# Swapping side chains in a minibinder for an addiction module antidote protein

The target is an addiction module antidote protein from Pseudomonadota.

Target sequence: MSQVLEDGDNDELIRSLGHIAKAKGMAVVAKDSGLGRESLYKALSPGSQPRFETITKVINALGLKISIHT

Starting minibinder: DEKMKIKVKKGKDHYEVTVIVEDENGKTFEFELEIDKETVREIKKDLKKHPEEFERVVERYKNSGNPLVIIIVAVLMALIAIFSQ

Structure prediction before any mutation:
């Protein structure tokens, strides 16, 4: 059950990630994430509800390698 | 009592950051992040336009039980810690 970022109260989180992506370069992030430039802008827009998979693709495109242990 | 722990190791071309986050349910997440120095430099330039944004977001969402929120918070914490080096 995927309930990630479904409430819409996460606008500041999305905006922060957008600032990071913009600093890296939106064209570069789109290319490396496999998203079209338009899709990337929409995924990082305030009020969007990006899927977990989309967010991880963006993070990886930023050159961030993340391993998660619980 | 800290619910978050951050360790930064400076490598040749990258930073290695370990972030440990405890959610509101007491569950802990350990993140191993590797961020190249070129990416850090670019983000640092943009951060000067929004000096308080990352810290405010971390403070607001640091206790979330949502895994995606925690991932984003961990990334922001790692960047803040690197900038404090």
């Amino acid at each position: 059950m995927s309930q990630v970022l479904e409430d819409g109260d996460n606008d500041e989180l999305i905006r922060s990630l957008g600032h990071i992506a913009k600093a890296k370069g939106m064209a570069v992030v789109a290319k490396d994430s496999g998203l079209g430039r338009e899709s990337l802008y929409k995924a990082l827009s305030p009020g969007s509800q990006p899927r977990f998979e989309t967010i991880t693709k963006v993070i990886n495109a930023l050159g961030l390698k993340i391993s998660i242990h619980t | 009592d800290e619910k978050m722990k951050i360790k930064v190791k400076k490598g040749k071309d990258h930073y290695e950051v370990t972030v440990i986050v405890e959610d509101e349910n007491g569950k802990t997440f350990e993140f191993e992040l590797e961020i190249d120095k070129e990416t850090v430099r670019e983000i640092k330039k943009d951060l000067k336009k929004h000096p308080e944004e990352f810290e405010r977001v971390v403070e607001r969402y640091k206790n979330s039980g949502n895994p995606l929120v925690i991932i984003i918070v961990a990334v922001l914490m790692a960047l803040i810690a690197i900038f404090s080096q």

Every structure and binding change described here is a computer prediction, with no lab measurement behind it.

## The third helix and the strand edge

Step 1 is I72L, and it is predicted to bind worse than the template (the best design so far, here the starting one). Position 72, in the binder's third helix, lies against the target's Leu13 and Ile55 with either side chain. Elsewhere, binder Leu68 loses the target's Val4 and Leu5, and binder Lys27 leaves Thr70. Moving the side chain's branch point may disturb nearby packing. The swap is dropped.

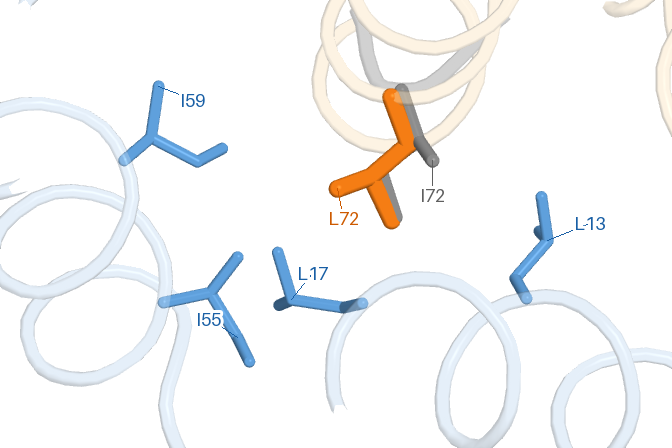
I72L near the target's Leu13, Leu17, Ile55 and Ile59, with the old side chain in gray, the new one in orange and target residues in blue. Throughout, dashed lines are the polar contacts of just the one model drawn; the text counts only contacts that most of the models share.

Step 2 combines F29H+E34D+L68M, and predicted binding is essentially unchanged. In the binder's third strand, His29 gives up the hold Phe29 had on the target's Thr70, while the backbone hydrogen bond at position 34 moves from target Lys65 to Gly63. In the third helix, Met68 keeps leucine's partners and adds the target's Arg51. Gains and losses may cancel, and the template stays.

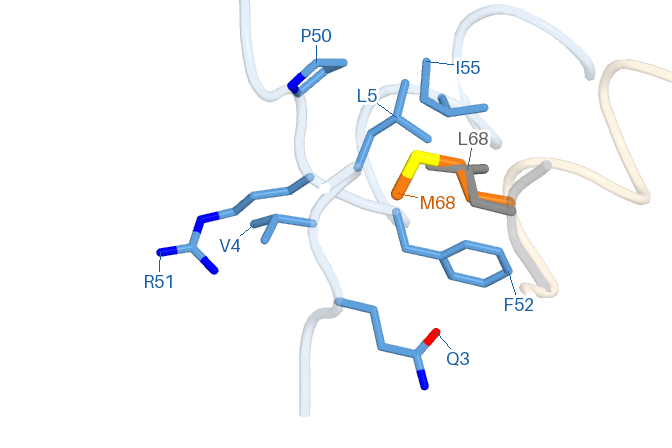
L68M among the target's Val4, Leu5, Arg51, Phe52 and Ile55.

Step 3, L68I alone, is predicted to bind better and becomes the template. Ile68 still meets the target's Val4, Leu5, Phe52 and Ile55, and also reaches Arg51. Binder Pro67 now rests on target Phe52, binder Ile71 reaches target Ile66, and binder Glu53 forms a salt bridge with target Arg15. Isoleucine's shape may seat the helix better in this greasy patch. Met68 reached Arg51 too, so that contact is not a sufficient explanation.

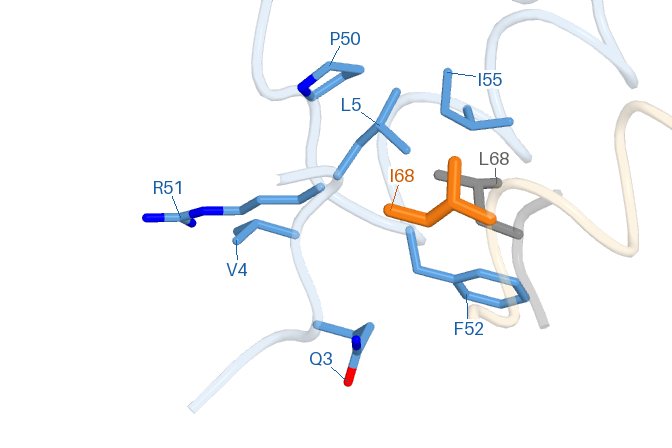
L68I among the target's Val4, Leu5, Arg51, Phe52 and Ile55.

With E32R in step 4, predicted binding is about the same. Binder Glu32 makes a backbone hydrogen bond to the target's Ser67 and leans on His69, whereas Arg32 only grazes that strand. The binder's salt bridge from Glu53 to Arg15 also goes, while its Tyr61 gains target Asn10. Apparently the interface can absorb these changes. The template keeps Glu32.

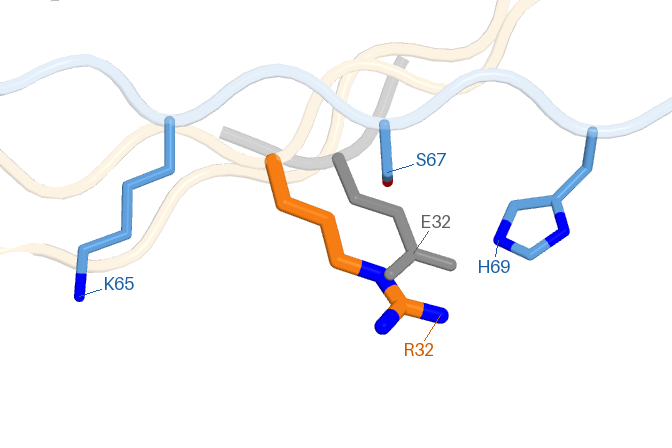
E32R beside the target's Lys65, Ser67 and His69.

## The surface around the target's Ile20

Step 5, K27R+F54D, is predicted to bind much worse and is discarded. Arg27 lacks the contact that binder Lys27 made with the target's Thr70. In the binder's second helix, Phe54 covered target Ser16 and Ile20, but Asp54 hardly reaches Ser16, and salt bridges to the target's Arg15 and Asp9 vanish. Replacing a large ring with a small charged group beside Ile20 is the likelier culprit, though neither swap is tested alone.

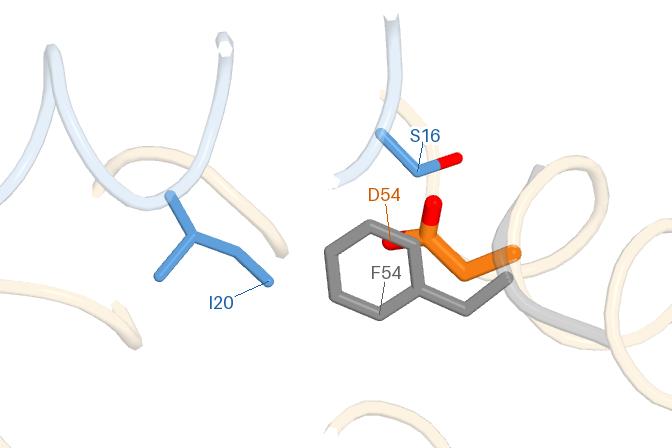
F54D facing the target's Ser16 and Ile20.

Step 6 brings N66L+L79K, and the design is far less likely to bind, by the model. Binder Asn66, in a loop, only brushed the target's Val4, Leu5 and Glu6, while Leu79 in the third helix sat against target Ile20. The variant cannot be placed reliably, so its contacts are unknown. Burying a lysine's charge against isoleucine would plausibly be costly. Neither swap is kept.

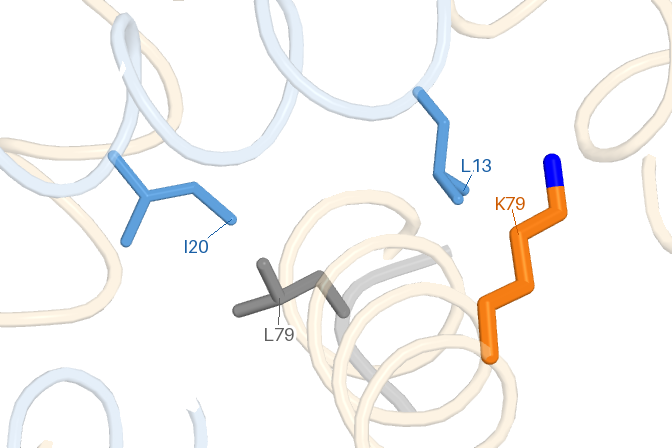
L79K near the target's Leu13 and Ile20, with the variant laid onto the template's pose.

## The hydrophobic core and its borders

In step 7, I71L is predicted to be harmless but no help. Both side chains in this third-helix position touch the target's Phe52, Ile59 and Ile66, so the patch seems to accept either shape. At the edges, binder Glu42 gains a salt bridge to target Lys24 while binder Glu53 loses its bridge to Arg15. Ile71 stays in the template.

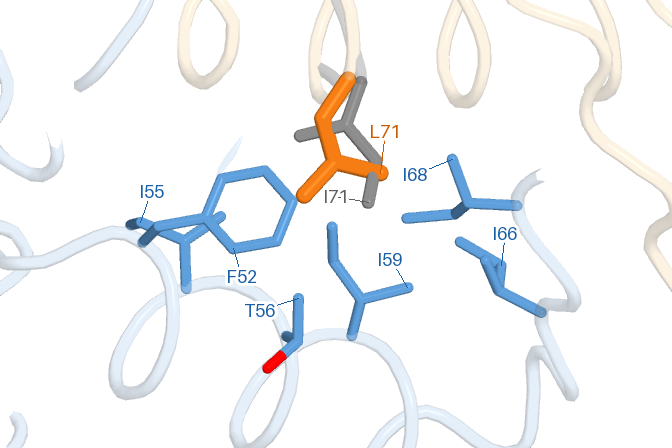
I71L near the target's Phe52, Ile59 and Ile66.

Predicted binding is weaker for step 8, E34W+E42W+I72V. Neither tryptophan adds anything: Trp34 meets the target's Lys65 just as glutamate did, and Trp42, in the first helix, still only skims target Ala23. Ile72 reached the target's Leu13, Leu17 and Ile55, but the shorter Val72 keeps only Leu13, and binder Val75 loses target Leu64. An underfilled core could explain the decline, though the swaps are not separated. All are dropped.

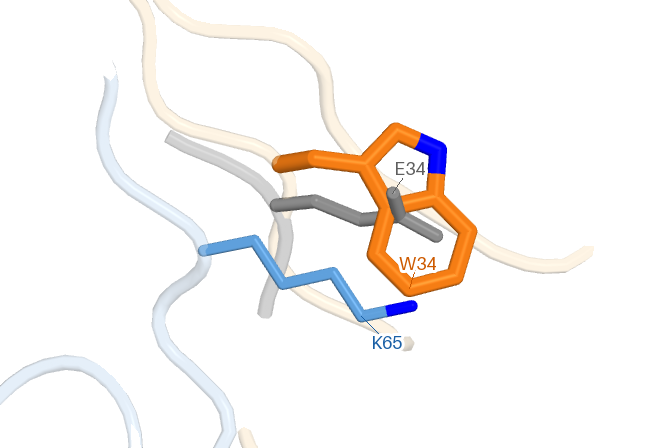
E34W beside the target's Lys65.

Step 9, L33Y+I35H+F54Y, is predicted to be very harmful, and the template stands. Binder Leu33 and Ile35 lay against Ile66 and Leu64 on the target's strand edge, and Phe54 covered its Ser16 and Ile20. No trustworthy complex emerges for the variant. Each swap brings a polar group to a largely nonpolar contact, where it may lose water without finding a hydrogen bond partner.

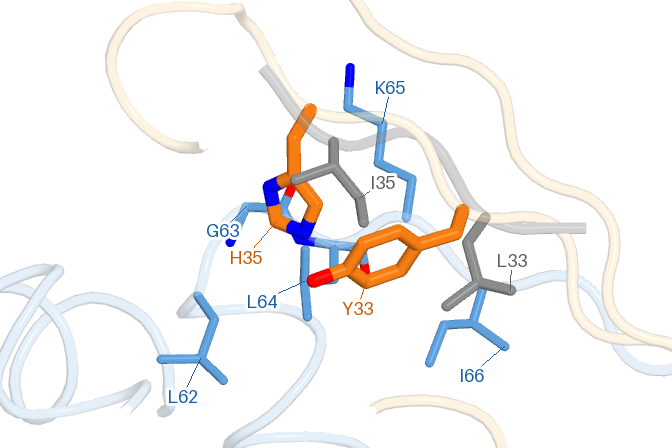
I35H and L33Y near the target's Leu64 and Ile66, with the variant laid onto the template's pose.

For step 10, V57A+I72F, predicted binding is sharply reduced. Val57 in the binder's second helix sat against the target's Glu12 and Leu13, which Ala57 scarcely reaches. Phe72 keeps isoleucine's partners and adds target Leu5 and Ile59, yet binder Glu34 loses its backbone bond to Lys65, and binder Pro67 lifts off Gln3 and Phe52. The ring may wedge the partners apart, alanine may leave a gap, or both. The pair is rejected.

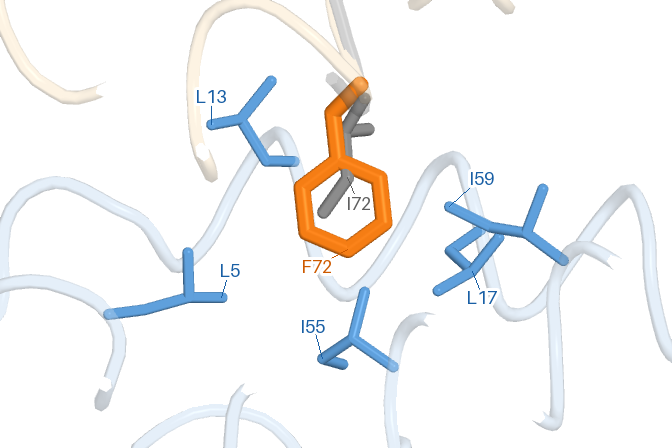
I72F among the target's Leu5, Leu13, Leu17, Ile55 and Ile59.

Step 11, P51R+V69A+I72L, is predicted to bind better, and all three swaps enter the template. Binder position 51, in the second helix, has no lasting target contact before or after. Ala69 largely withdraws from the target's Leu13, which Val69 touched, and Leu72 retains target Leu13, Leu17 and Ile55. The binder's first helix rearranges its contacts, with Leu47 taking over target Ile20 from Ile43, and Glu42 forming a salt bridge with target Lys24.

I72L alone was unfavorable in step 1, so its setting seems to matter. Ala69 might make room for it, but Ile68 and Arg51 are also new since then, and no single swap can take the credit.

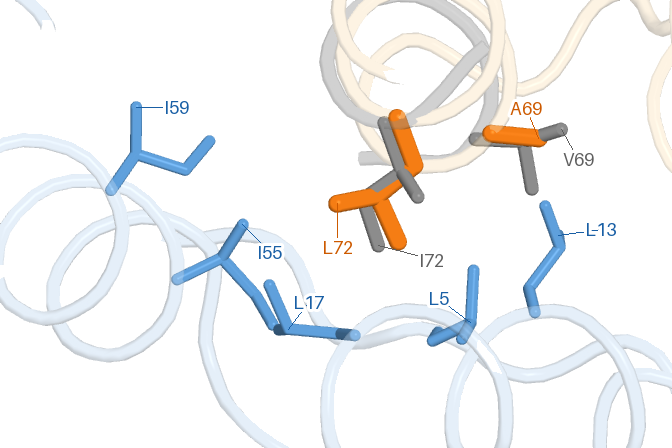
I72L and V69A near the target's Leu5, Leu13, Leu17 and Ile55.

Step 12 tries K27V+R60L+I71S, which is predicted to bind worse and is not kept. Val27 loses the target's Thr70. In the second helix, Leu60 cannot replace the salt bridges Arg60 made with target Asp9 and Glu12, and binder Glu53 ends up near the like charge of Glu12. Small, polar Ser71 only brushes the target's Phe52, where isoleucine sat firmly. Lost charge pairing and lost packing could both contribute.

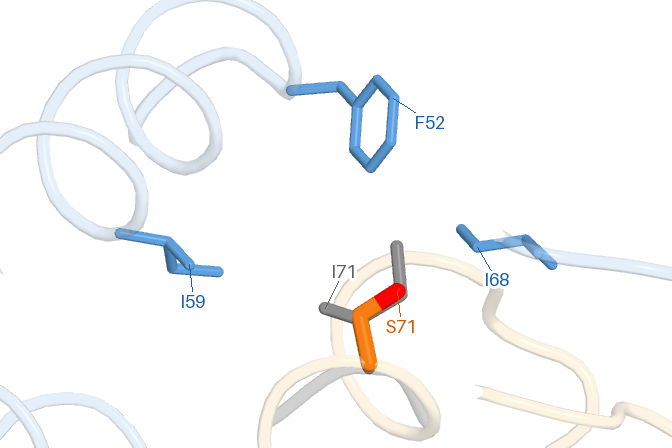
I71S near the target's Phe52, Ile59 and Ile68.

## The strand pairing and the flanking helices

Predicted binding is far weaker in step 13, with I35R+F54H+Y61H. In the template, Ile35 contacts the target's Leu64, and Phe54 spans its Ser16, His19 and Ile20. Binder Tyr61, in the second helix, hydrogen bonds to the backbone of target Asp9 while covering Leu13. The variant's placement is too uncertain to read. Arginine and histidine probably suit the nonpolar spots poorly, and His61 lacks tyrosine's reach. The template is unchanged.

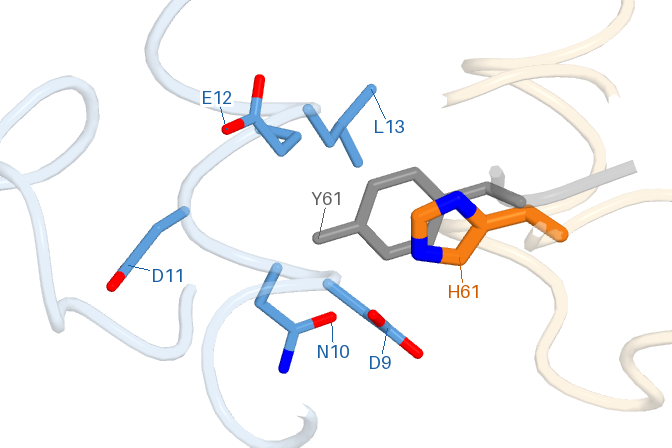
Y61H near the target's Asp9, Asn10, Glu12 and Leu13.

Step 14, L33Q+L76P, is much less likely to bind, by the model, and is set aside. Binder Leu33 rested on the target's Ile66 and Leu76 on its Ser16, and no dependable arrangement is found without them. Glutamine brings a polar amide to a hydrophobic partner, while proline could kink the binder's third helix. Either might be enough.

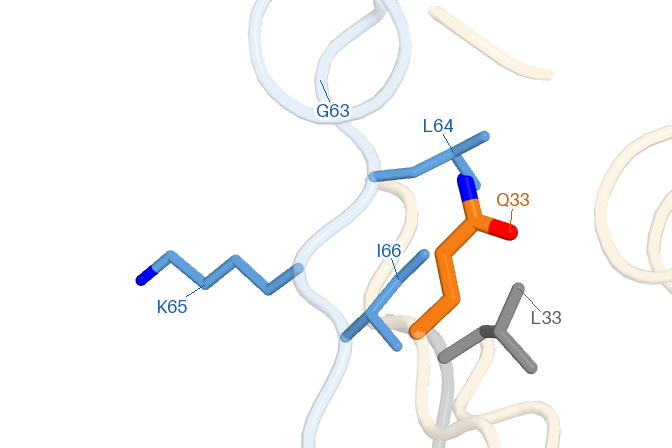
L33Q near the target's Leu64, Lys65 and Ile66, with the variant laid onto the template's pose.

Step 15, D46N+L76A, is predicted to bind far worse and is also dropped. Asp46 in the binder's first helix touched the target's Ala23, and Leu76 touched Ser16. Again the variant has no reliable position on the target. Alanine suits helices, so helix breaking cannot explain both results at position 76. Leucine's bulk may be needed there, although the charge lost at 46 could also matter.

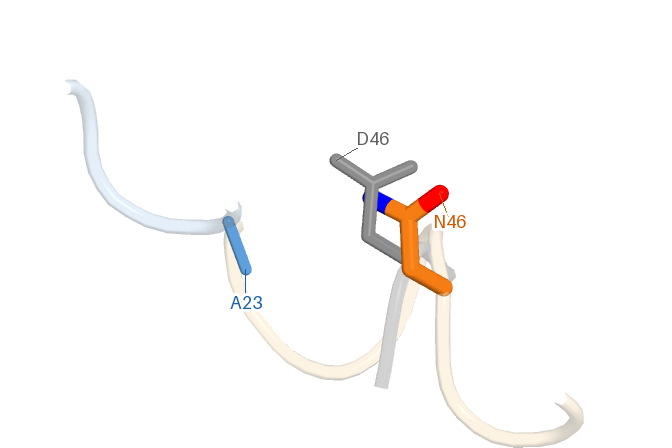
D46N beside the target's Ala23.

In step 16, I35Q+S64H, predicted binding is greatly reduced. Binder loop position 64 stays clear of the target either way. Gln35 trades isoleucine's contact with the target's Leu64 for a hydrogen bond to the backbone of Leu62. The strand pairing also slips, so binder Glu30 bonds to target Ser67 instead of His69, and binder Phe29 replaces Phe31 on target Ile68. This suggests that Ile35 helps keep the strands in register, and the template retains both original residues.

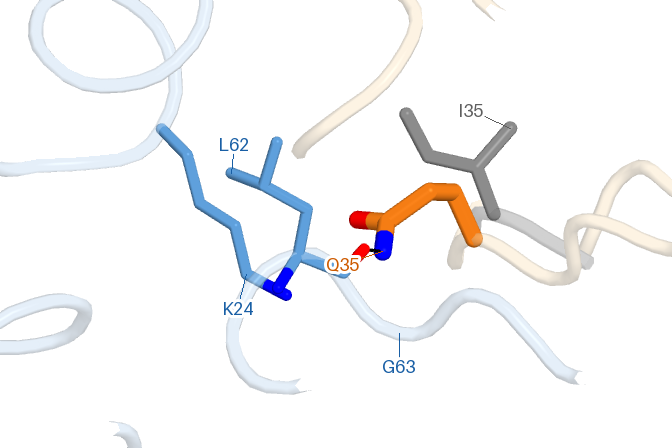
I35Q near the target's Lys24, Leu62 and Gly63, with the template laid onto the variant's pose.

## The patch around the target's Leu62 and Leu64

Step 17 is I43Y+A74I, and predicted binding is improved, making this the template. Ile43 in the binder's first helix touched the target's Ala23 and Lys24. Tyr43 keeps both, reaches Ile20 and hydrogen bonds to the backbone of target Leu62, so both its ring and its polar tip appear to find partners. Position 74 remains off the interface, but Ile74 could support the third helix, where binder Ile68 gains target Gln3 and Ile71 gains Ile59. Tyr43 offers the more direct explanation, though it is never tested alone.

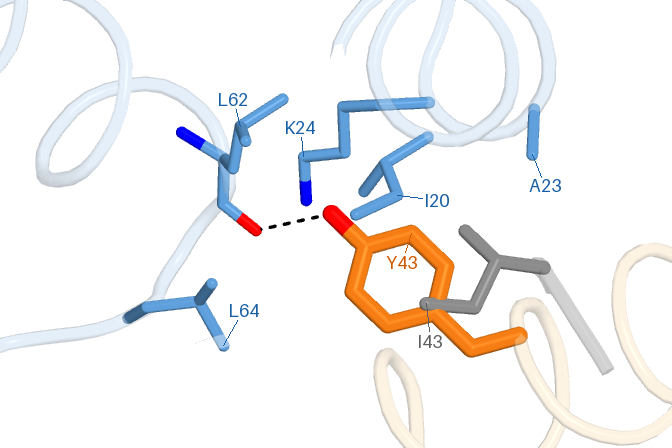
I43Y among the target's Ile20, Ala23, Lys24, Leu62 and Leu64.

Step 18, V75L, is predicted to be very harmful and is rejected. Val75 in the binder's third helix fits against the target's Ile59 and Leu64, while Leu75 leaves both and meets Ile20. The strands slip as in step 16, with binder Glu30 moving from target His69 to Ser67. The larger side chain probably crowds this site enough to shift the pairing.

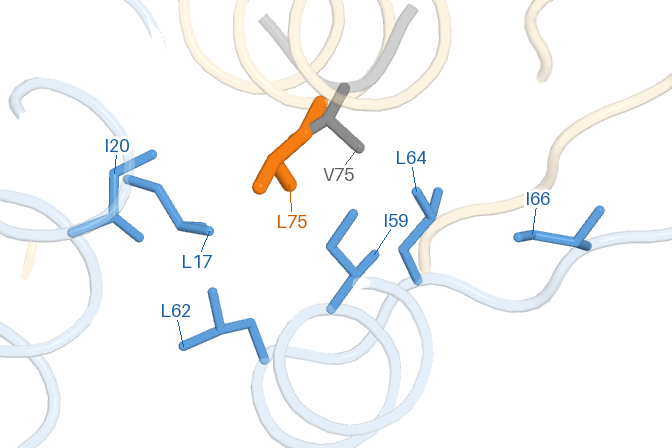
V75L among the target's Ile20, Ile59, Leu64 and Ile66.

## What the target wants from a binder

The best design overall comes from step 17 and carries I43Y+P51R+L68I+V69A+I72L+A74I. It is predicted to bind far better than the starting design, and its interface is modelled with confidence.

Final minibinder: DEKMKIKVKKGKDHYEVTVIVEDENGKTFEFELEIDKETVREYKKDLKKHREEFERVVERYKNSGNPIAIILVIVLMALIAIFSQ

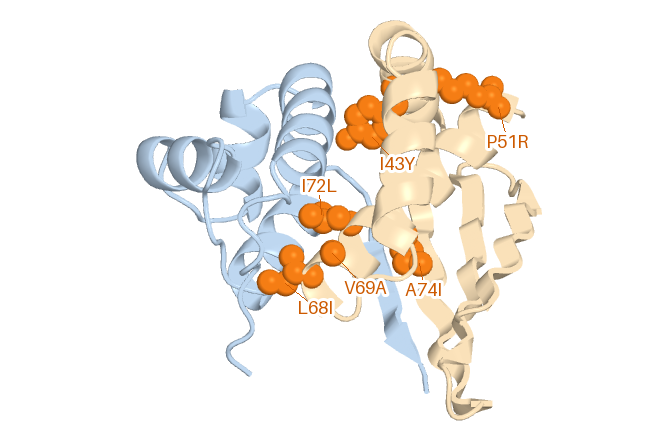
The final complex, with the target in pale blue, the binder in pale orange and side chains that differ from the start as orange spheres.

The predictions favor a binder strand paired in register with the target's Lys65 to His69, through backbone hydrogen bonds from Glu30, Glu32 and Glu34. Nonpolar Phe31, Leu33 and Ile35 cover the target's Ile68, Ile66 and Leu64. The side chains at 32 and 34 seem less demanding.

In the third helix, they favor closely fitted aliphatic residues: isoleucine at 68, isoleucine or leucine at 71, leucine at 72 in the company of Ala69, valine at 75, and leucine at 76 and 79.

On the flanking helices, the favored designs have Tyr43 and Tyr61, which combine packing with hydrogen bonds to the target's backbone. They also keep Phe54 and Val57 against the target helix running from Glu12 to Ile20, and Arg60 beside its acidic Glu12.

The predictions disfavor polar or charged replacements at binder positions 33, 35, 54 and 79, the loss of leucine at 76, and a side chain that is too small or too large at 72. Most of that evidence comes from combined swaps, so it is tentative for any one position. The clearest single warning is V75L, where one extra carbon sharply weakens predicted binding.